Q: The target is a bacterial methylated-DNA-protein-cysteine methyltransferase-like protein: MGFFEEVYEAVKNIPKGKVSTYGQIAKLIGRPRSAKVVGWALHSNPYFGVVPCHRVVNRKGELSGGFAFGGSEIQKKMLEQEGIAFDNMGTINLEKYLWKF

The starting binder is a nanobody, numbered sequentially along its chain: QVQLVESGGGLVQAGDSLRVSCAGSGFTFSTAIVGWFRQAPGKEREFVASIDDDGETDYADSVRGRFTISRDNAESMMYLQMNSLKPEDTAVYYCAALEIRRVGGEIYFGNEYWGQGTQVTVSS

Computed backbone of the complex, before any changes:
């Protein structure tokens, strides 16, 4: 299985209403120093929404432009429709929403 | 215009070494994540190696220990040194780049660019 496919398989497991981080995904696939390359895999546009890449954010709970399907504004709307709240700074409370698998 | 131009591909025998190069222009090379992908006949394109703006590298398991990625930001060049080549390494090798920006200590992703590829053929 290629590196990008490992990322996509891990991301498929993020539940609706939860988020993960680039670093958490990197750890899950056994490559803990590869958070930037995880971001690259998700930016490379898994076309059909089968891979919920909108559920991956940075370690501060911010949207970092890694979402390929209409940018951070669309990513935010998708997360809000899943029940995730953003604060006044546009940040997700990871204490509440981080996926704890 | 943004360009990524690969060179150095060729035909070699199993066990040989080969170095492929990528020249980047039209974007800020030094702040991009750059990398190599490959596509063998009848297969999907796969990740080979990357080197980020801080010099951190990552490799596909199939090439780890045999391939070395490097970059020269002053020349806007990226290299892949391929040692102990196997017939299974036969593919078109693509250079790719992903722009990044740092804001407040966090990373934001920009445009992605691709080269046209260079053929590497490893005969048994």
């Amino acid at each position: 299985m290629g590196f990008f496919e490992e990322v996509y398989e891990a991301v498929k497991n993020i539940p609706k209403g939860k988020v993960s981080t680039y670093g958490q995904i990197a750890k899950l696939i056994g490559r803990p120093r590869s958070a930037k390359v995880v971001g690259w895999a998700l930016h490379s546009n898994p076309y059909f929404g089968v891979v919920p890449c909108h559920r991956v954010v940075n370690r501060k709970g911010e949207l970092s432009g890694g979402f390929a399907f209409g940018g951070s504004e669309i990513q935010k709307k998708m997360l809000e429709q899943e029940g995730i709240a953003f604060d006044n700074m546009g940040t997700i409370n990871l204490e509440k929403y981080l996926w704890k698998f | 215009q943004v360009q990524l131009v690969e060179s150095g591909g060729g035909l070699v025998q199993a066990g040989d070494s080969l170095r492929v190069s990528c020249a980047g222009s039209g974007f800020t090379f030094s702040t991009a994540i750059v990398g190599w992908f490959r596509q063998a006949p009848g297969k999907e394109r796969e990740f080979v190696a990357s080197i980020d703006d801080d010099g951190e590298t990552d490799y596909a398991d199939s090439v780890r220990g045999r391939f070395t990625i490097s970059r020269d930001n002053a020349e806007s060049m990226m290299y892949l040194q391929m040692n102990s080549l196997k017939p299974e390494d036969t593919a078109v090798y693509y250079c790719a780049a992903l722009e990044i920006r740092r804001v407040g200590g966090e990373i934001y992703f920009g445009n992605e660019y691709w080269g046209q590829g260079t053929q590497v053929t490893v005969s048994s």

A: All structures and binding effects here are computational predictions, not experimental measurements.

Q: Tell me what the binder substitution Y108->F does to affinity for the target.

A: It leaves predicted affinity about unchanged, so the starting design remains the reference. In CDR3, Y108 hydrogen-bonds to target E62 and rests against S64. Phenylalanine, lacking the hydroxyl, only grazes that loop, and binder F109 loses its contacts with target S64, G65 and G66. These interactions appear dispensable here.

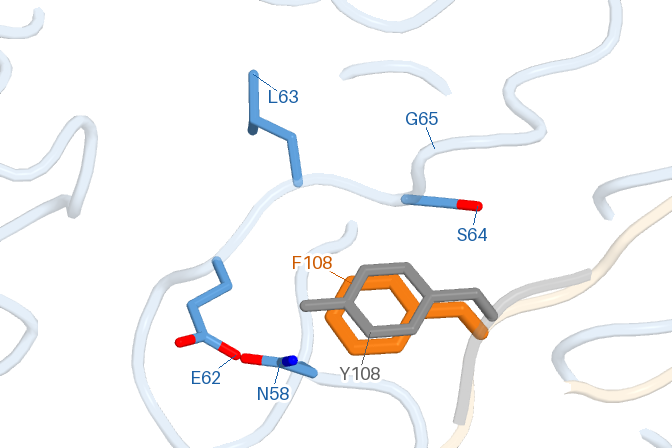
Y108->F beside target E62 and S64, with the old side chain gray, the new one orange and target residues blue. Here and below, any dashes link polar atoms that lie close in one sampled model; only those that persist from model to model count as bonds in the text.

Q: Is the mutant with G35->P, L98->F and F109->M a better binder than the reference?

A: No, it is predicted to be far poorer. In the reference, G35 in CDR1 sits near target W40, L98 in CDR3 touches target W40 and H43, and F109 nestles among target Y22, G39, G65 and G66. The mutant cannot be placed reliably, so its contacts cannot show which substitution is responsible.

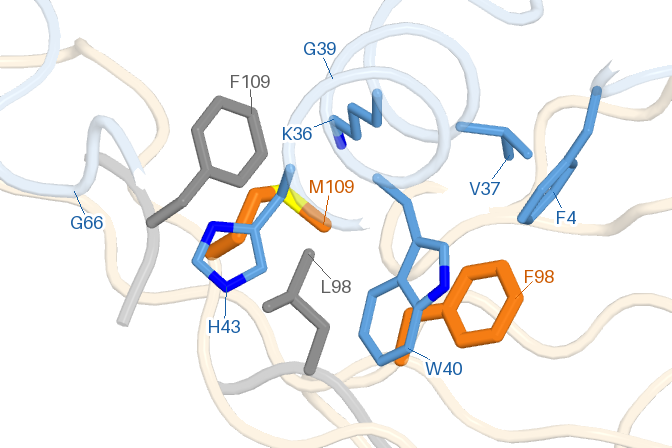
F109->M and L98->F with target G39, W40 and H43.

Q: Would L98->G with E112->V help or hurt the interaction?

A: Neither, really, in the prediction, and the reference stays. Glycine gives up most of leucine's contact with target W40 and H43. Valine, also in CDR3, replaces glutamate's hydrogen bonds to target W40 and S44 with packing. Binder F109 gains target H43 but loosens from S64 and G65. Gains and losses may cancel.

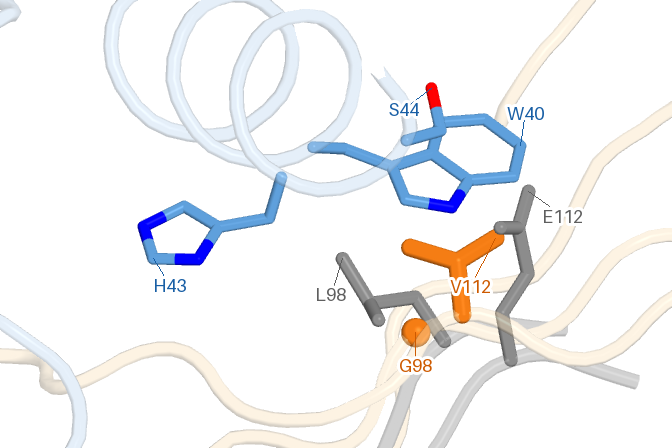
E112->V and L98->G with target W40, H43 and S44.

Q: Are I33->N, F109->L and G110->L together expected to enhance or reduce affinity?

A: They are expected to reduce it sharply. I33 in CDR1 lies against target K36 and W40, while G110 in CDR3 skims target H43. No dependable binding geometry emerges for the mutant. Added polarity at 33, the missing ring at 109 or bulk at 110 could each contribute.

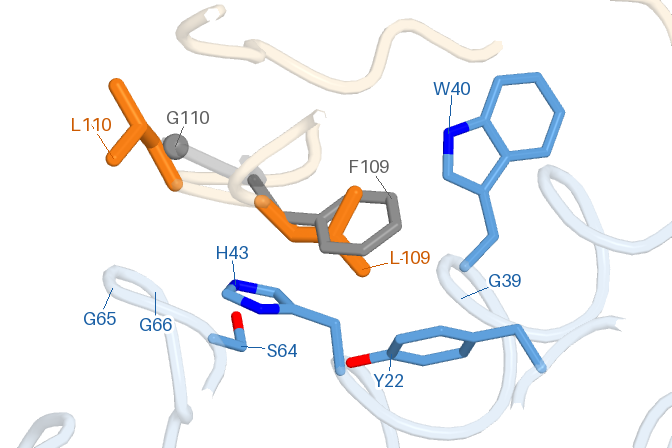
F109->L and G110->L with target Y22, G39 and H43.

Q: Would the mutant with G35->T and F109->A bind better or worse than the reference?

A: Much worse, by prediction, and its position on the target is uncertain. Alanine is probably too short to fill the space between target Y22 and G39, and threonine may crowd target W40, but these effects cannot be separated.

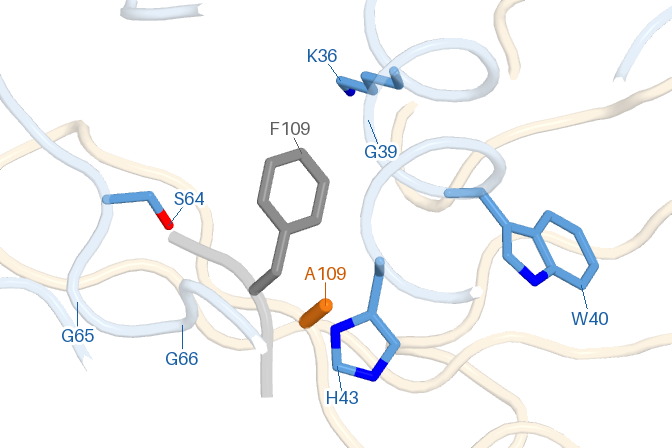
F109->A with target G39, S64, G65 and G66.

Q: Tell me what F109->H alone does to affinity.

A: It lowers predicted affinity. Histidine still touches target G39, but loses Y22, G65, G66 and the backbone hydrogen bond with S64. Glycines leave their backbone exposed for a flat ring to lie against, and a smaller, more polar ring seems to cover that surface less well.

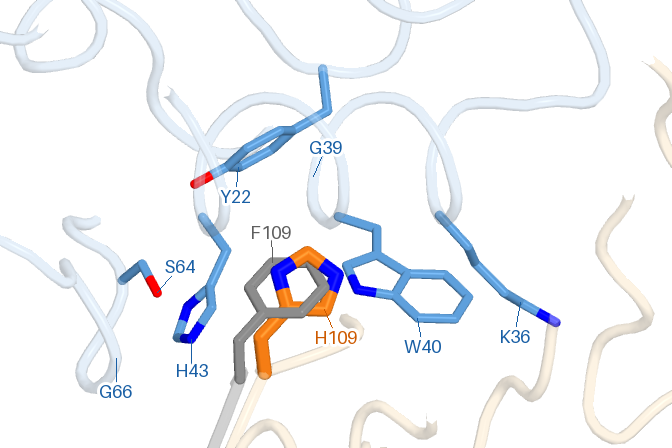
F109->H with target Y22, G39 and S64.

Q: Is the F109->T version a better binder than the reference?

A: No, it is modelled as a poorer one. Threonine keeps no consistent contact with the target, losing both phenylalanine's packing and its backbone bond. This suggests that the ring also helps hold the CDR3 backbone against the target.

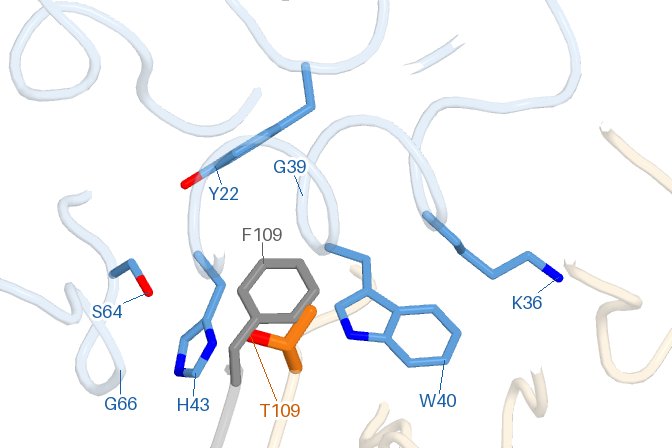
F109->T with target Y22, G39, S64 and G66.

Q: Would I107->E with F109->V help or hurt?

A: They are predicted to hurt badly, leaving no trustworthy arrangement of the complex. I107 in CDR3 leans on target K36. Glutamate could in principle pair with that lysine, but it sacrifices hydrophobic surface, while valine removes the ring at 109. Either may matter.

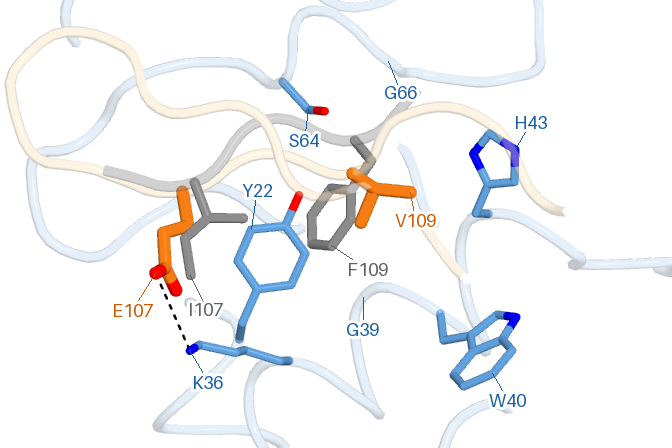
F109->V and I107->E with target Y22, K36 and G39.

Q: Is E56->Y with E106->Y expected to be affinity-enhancing or affinity-reducing?

A: It is expected to be enhancing, and this mutant becomes the reference. In CDR2, Y56 lies against target R33 in place of a salt bridge. In CDR3, Y106 gives up a salt bridge to target R59 and contact with N58, but still touches R59 and K60. Binder D58 also gains contact with target F3, though binder G104 loses its hydrogen bond to target K60. Aromatic rings can cover long basic side chains, which may be worth more than exposed charge pairs. Neither substitution can be credited alone.

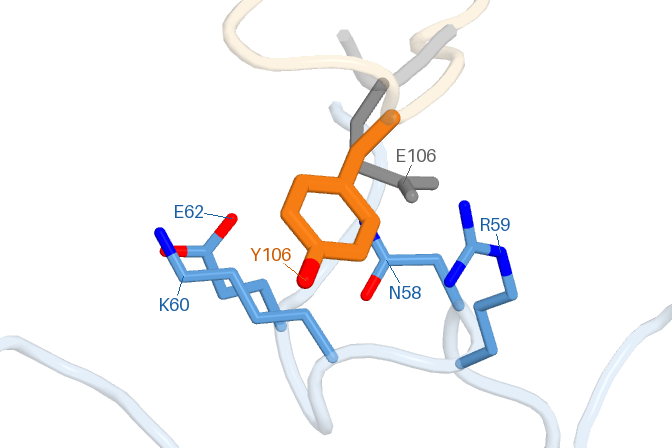
E106->Y with target N58, R59 and K60.

Q: Would L98->F alone bind better or worse than this reference?

A: Better, according to the prediction, so it is carried forward. Phenylalanine meets the same target residues as leucine, W40 and H43, and plausibly fits their aromatic rings more fully. Binder Y56 also gains target S34, while binder F109 loses target K36. The earlier triple mutant containing L98->F therefore probably suffered from its other substitutions.

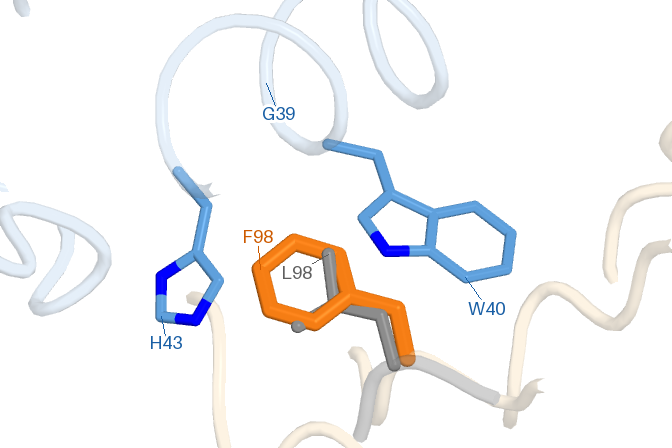
L98->F with target G39, W40 and H43.

Q: Tell me what I33->L does to affinity.

A: It leaves computed affinity about the same, and the reference keeps I33. Both side chains touch target K36, V37 and W40. They match in size and hydrophobicity, and the position of the branch seems unimportant.

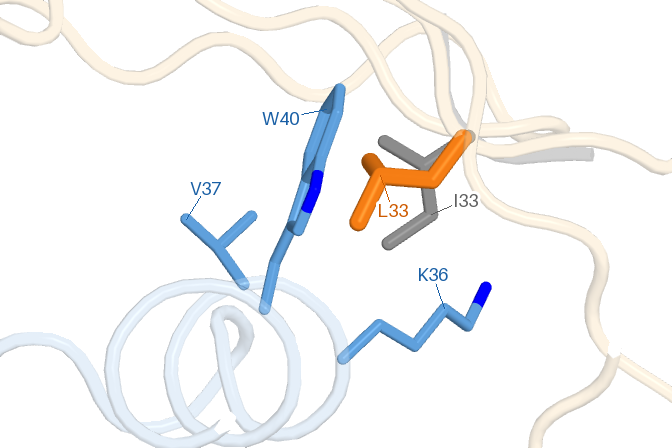
I33->L with target K36, V37 and W40.

Q: Is the mutant with Y56->I and F109->E a better binder?

A: No, it is predicted to be much poorer. I56 keeps target R33 but loses S34. E109 touches only target G65 and G66, without Y22, G39 or the backbone bond to S64. Putting a charge where the phenyl ring sat is a likely cost, although I56 may contribute.

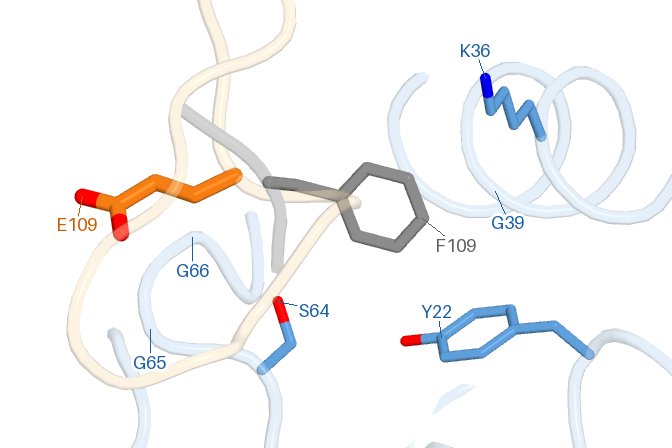
F109->E with target Y22, G39, G65 and G66.

Q: Would I33->L, I107->L and Y108->F together help or hurt?

A: They help in the prediction, and all three enter the reference. L107 keeps isoleucine's contacts with target K36 and N58, adding Y22 and a backbone hydrogen bond to S64. L33 keeps its neighbours, and F108 rests on target E62 and S64 without tyrosine's hydrogen bond. Those two substitutions were each neutral earlier, which points toward L107, but no mutant isolates it.

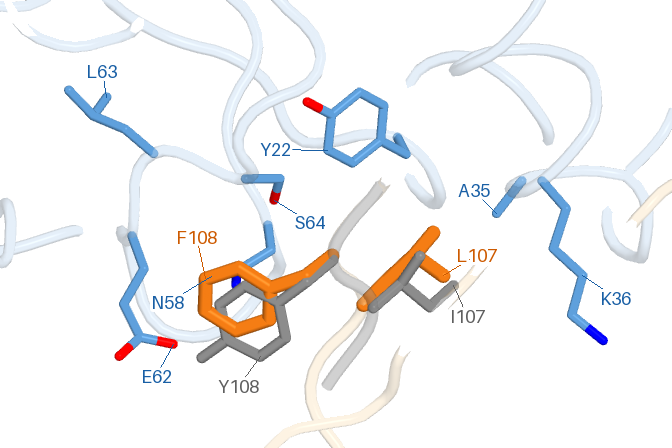
I107->L and Y108->F with target Y22, K36, E62 and S64.

Q: Are L33->E and F98->L expected to enhance or reduce affinity?

A: They are expected to reduce it greatly. Both positions keep their target neighbours, while binder L107 loses its bond to target S64 and binder E112 gains one to target S44, so the contacts hardly explain so large a drop. Glutamate may be costly to bury beside target V37 and W40, and F98->L undoes an earlier gain.

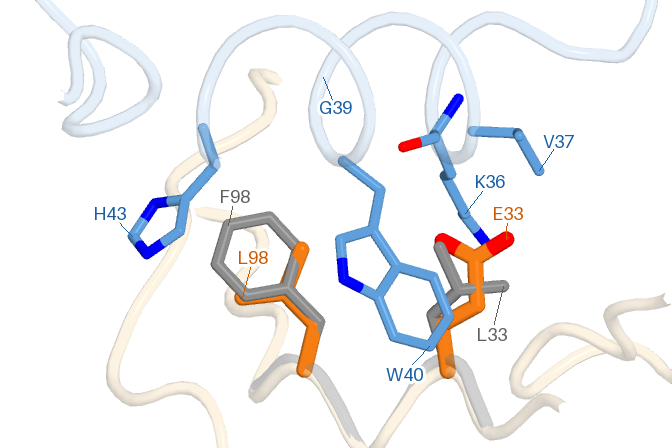
L33->E and F98->L with target K36, V37, W40 and H43.

Q: Would the mutant with I100->V and F109->Y bind better or worse?

A: Worse than the reference, as modelled. Valine in CDR3 still touches target K36. Tyrosine keeps phenylalanine's contacts and adds hydrogen bonds to the backbone of target A35, K36 and G39, so lost contacts are not the explanation. Burying the hydroxyl might cost more than those bonds return, though valine's share is unknown.

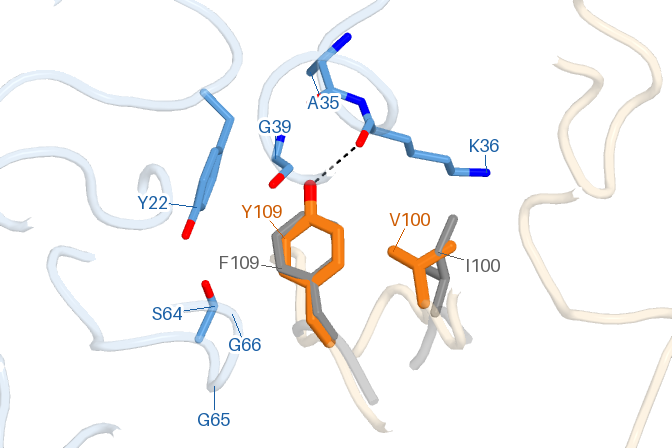
F109->Y and I100->V with target Y22, A35, K36 and G39.

Q: Tell me what I100->T does to affinity.

A: Predicted affinity is essentially unchanged, and I100 stays. Threonine only brushes target K36, where isoleucine makes fuller contact, and binder L107 picks up target A35. Position 100 appears to contribute little.

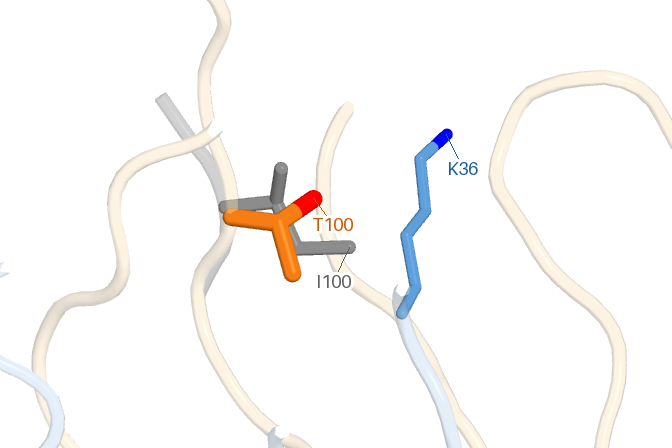
I100->T with target K36.

Q: Is the version with G35->K, D53->G and L107->Y a better binder?

A: No, it is computed to be far poorer, with no credible placement on the target. Lysine adds bulk and charge near target W40, glycine removes a CDR2 salt bridge to target K36, and tyrosine may be too large beside target Y22 and K36. Any of these could be responsible.

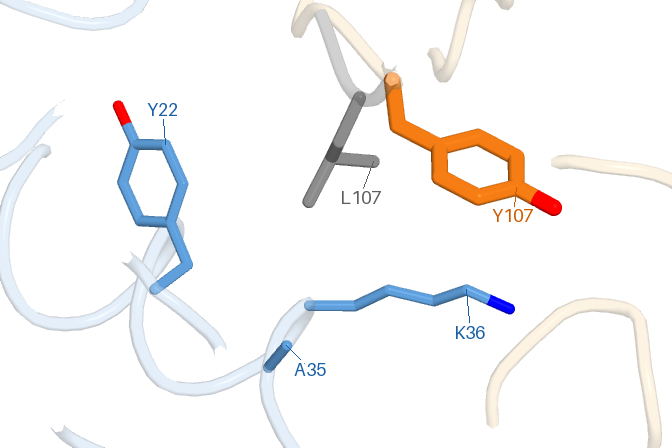
L107->Y laid onto the reference's pose, with target Y22, A35 and K36.

Q: Would L33->W help or hurt the interaction?

A: It is predicted to hurt severely, so L33 stays. Leucine fits against target K36, V37 and W40, whereas the tryptophan mutant has no reliable bound structure. The space probably cannot accommodate so large a ring.

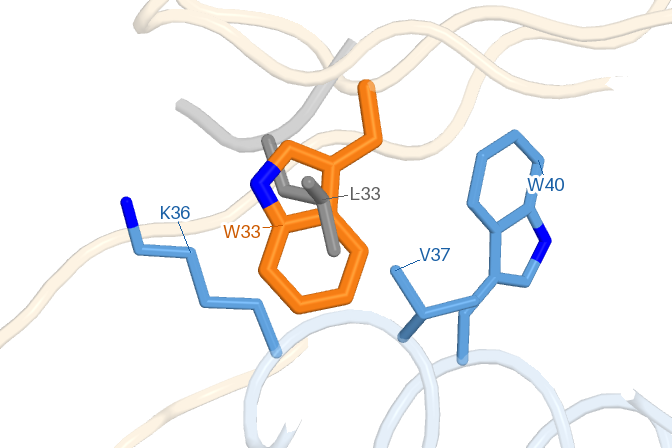
L33->W with target K36, V37 and W40.

Q: Which design is best overall?

A: The one carrying I33->L, E56->Y, L98->F, E106->Y, I107->L and Y108->F. It is predicted to bind far better than the start, with a confidently modelled interface. Its sequence is: QVQLVESGGGLVQAGDSLRVSCAGSGFTFSTALVGWFRQAPGKEREFVASIDDDGYTDYADSVRGRFTISRDNAESMMYLQMNSLKPEDTAVYYCAAFEIRRVGGYLFFGNEYWGQGTQVTVSS

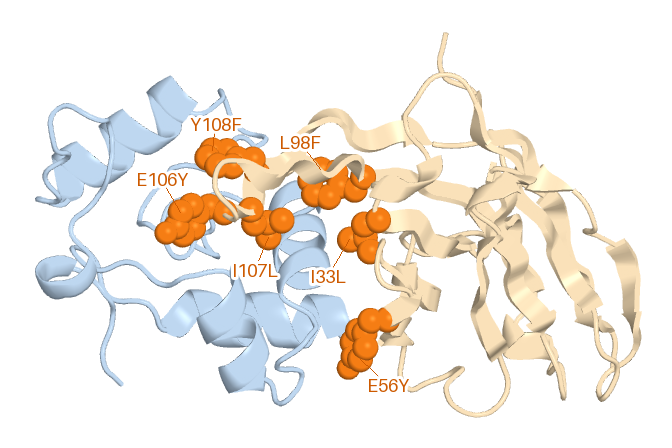
The final complex, with the target pale blue, the binder pale orange and side chains that differ from the start as orange spheres.

Q: What does this target want from a binder?

A: The predictions favor phenylalanine at binder position 109, lying against target Y22, G39 and G66 and pairing its backbone with S64. Every mutant replacing it fares worse, even the one with tyrosine. Around target W40, they favor phenylalanine at binder 98 and leucine or isoleucine at 33. Tyrosines at binder 56 and 106 are favored as a pair against target R33, R59 and K60, and leucine at binder 107 probably helps. Binder positions 100 and 108 tolerate modest changes.

The modelled interface also has framework F37 and F47 covering a hydrophobic patch of target F3, F4, V37 and W40, and binder D52, D53 and D54 forming salt bridges with target K36, although none of these is varied alone.

The predictions argue against small or polar residues at binder 109 and tryptophan at 33. Less certainly, because the evidence comes from combined substitutions, they also argue against polar or charged residues at 33 and 107, and against replacing the binder's G35 beside target W40.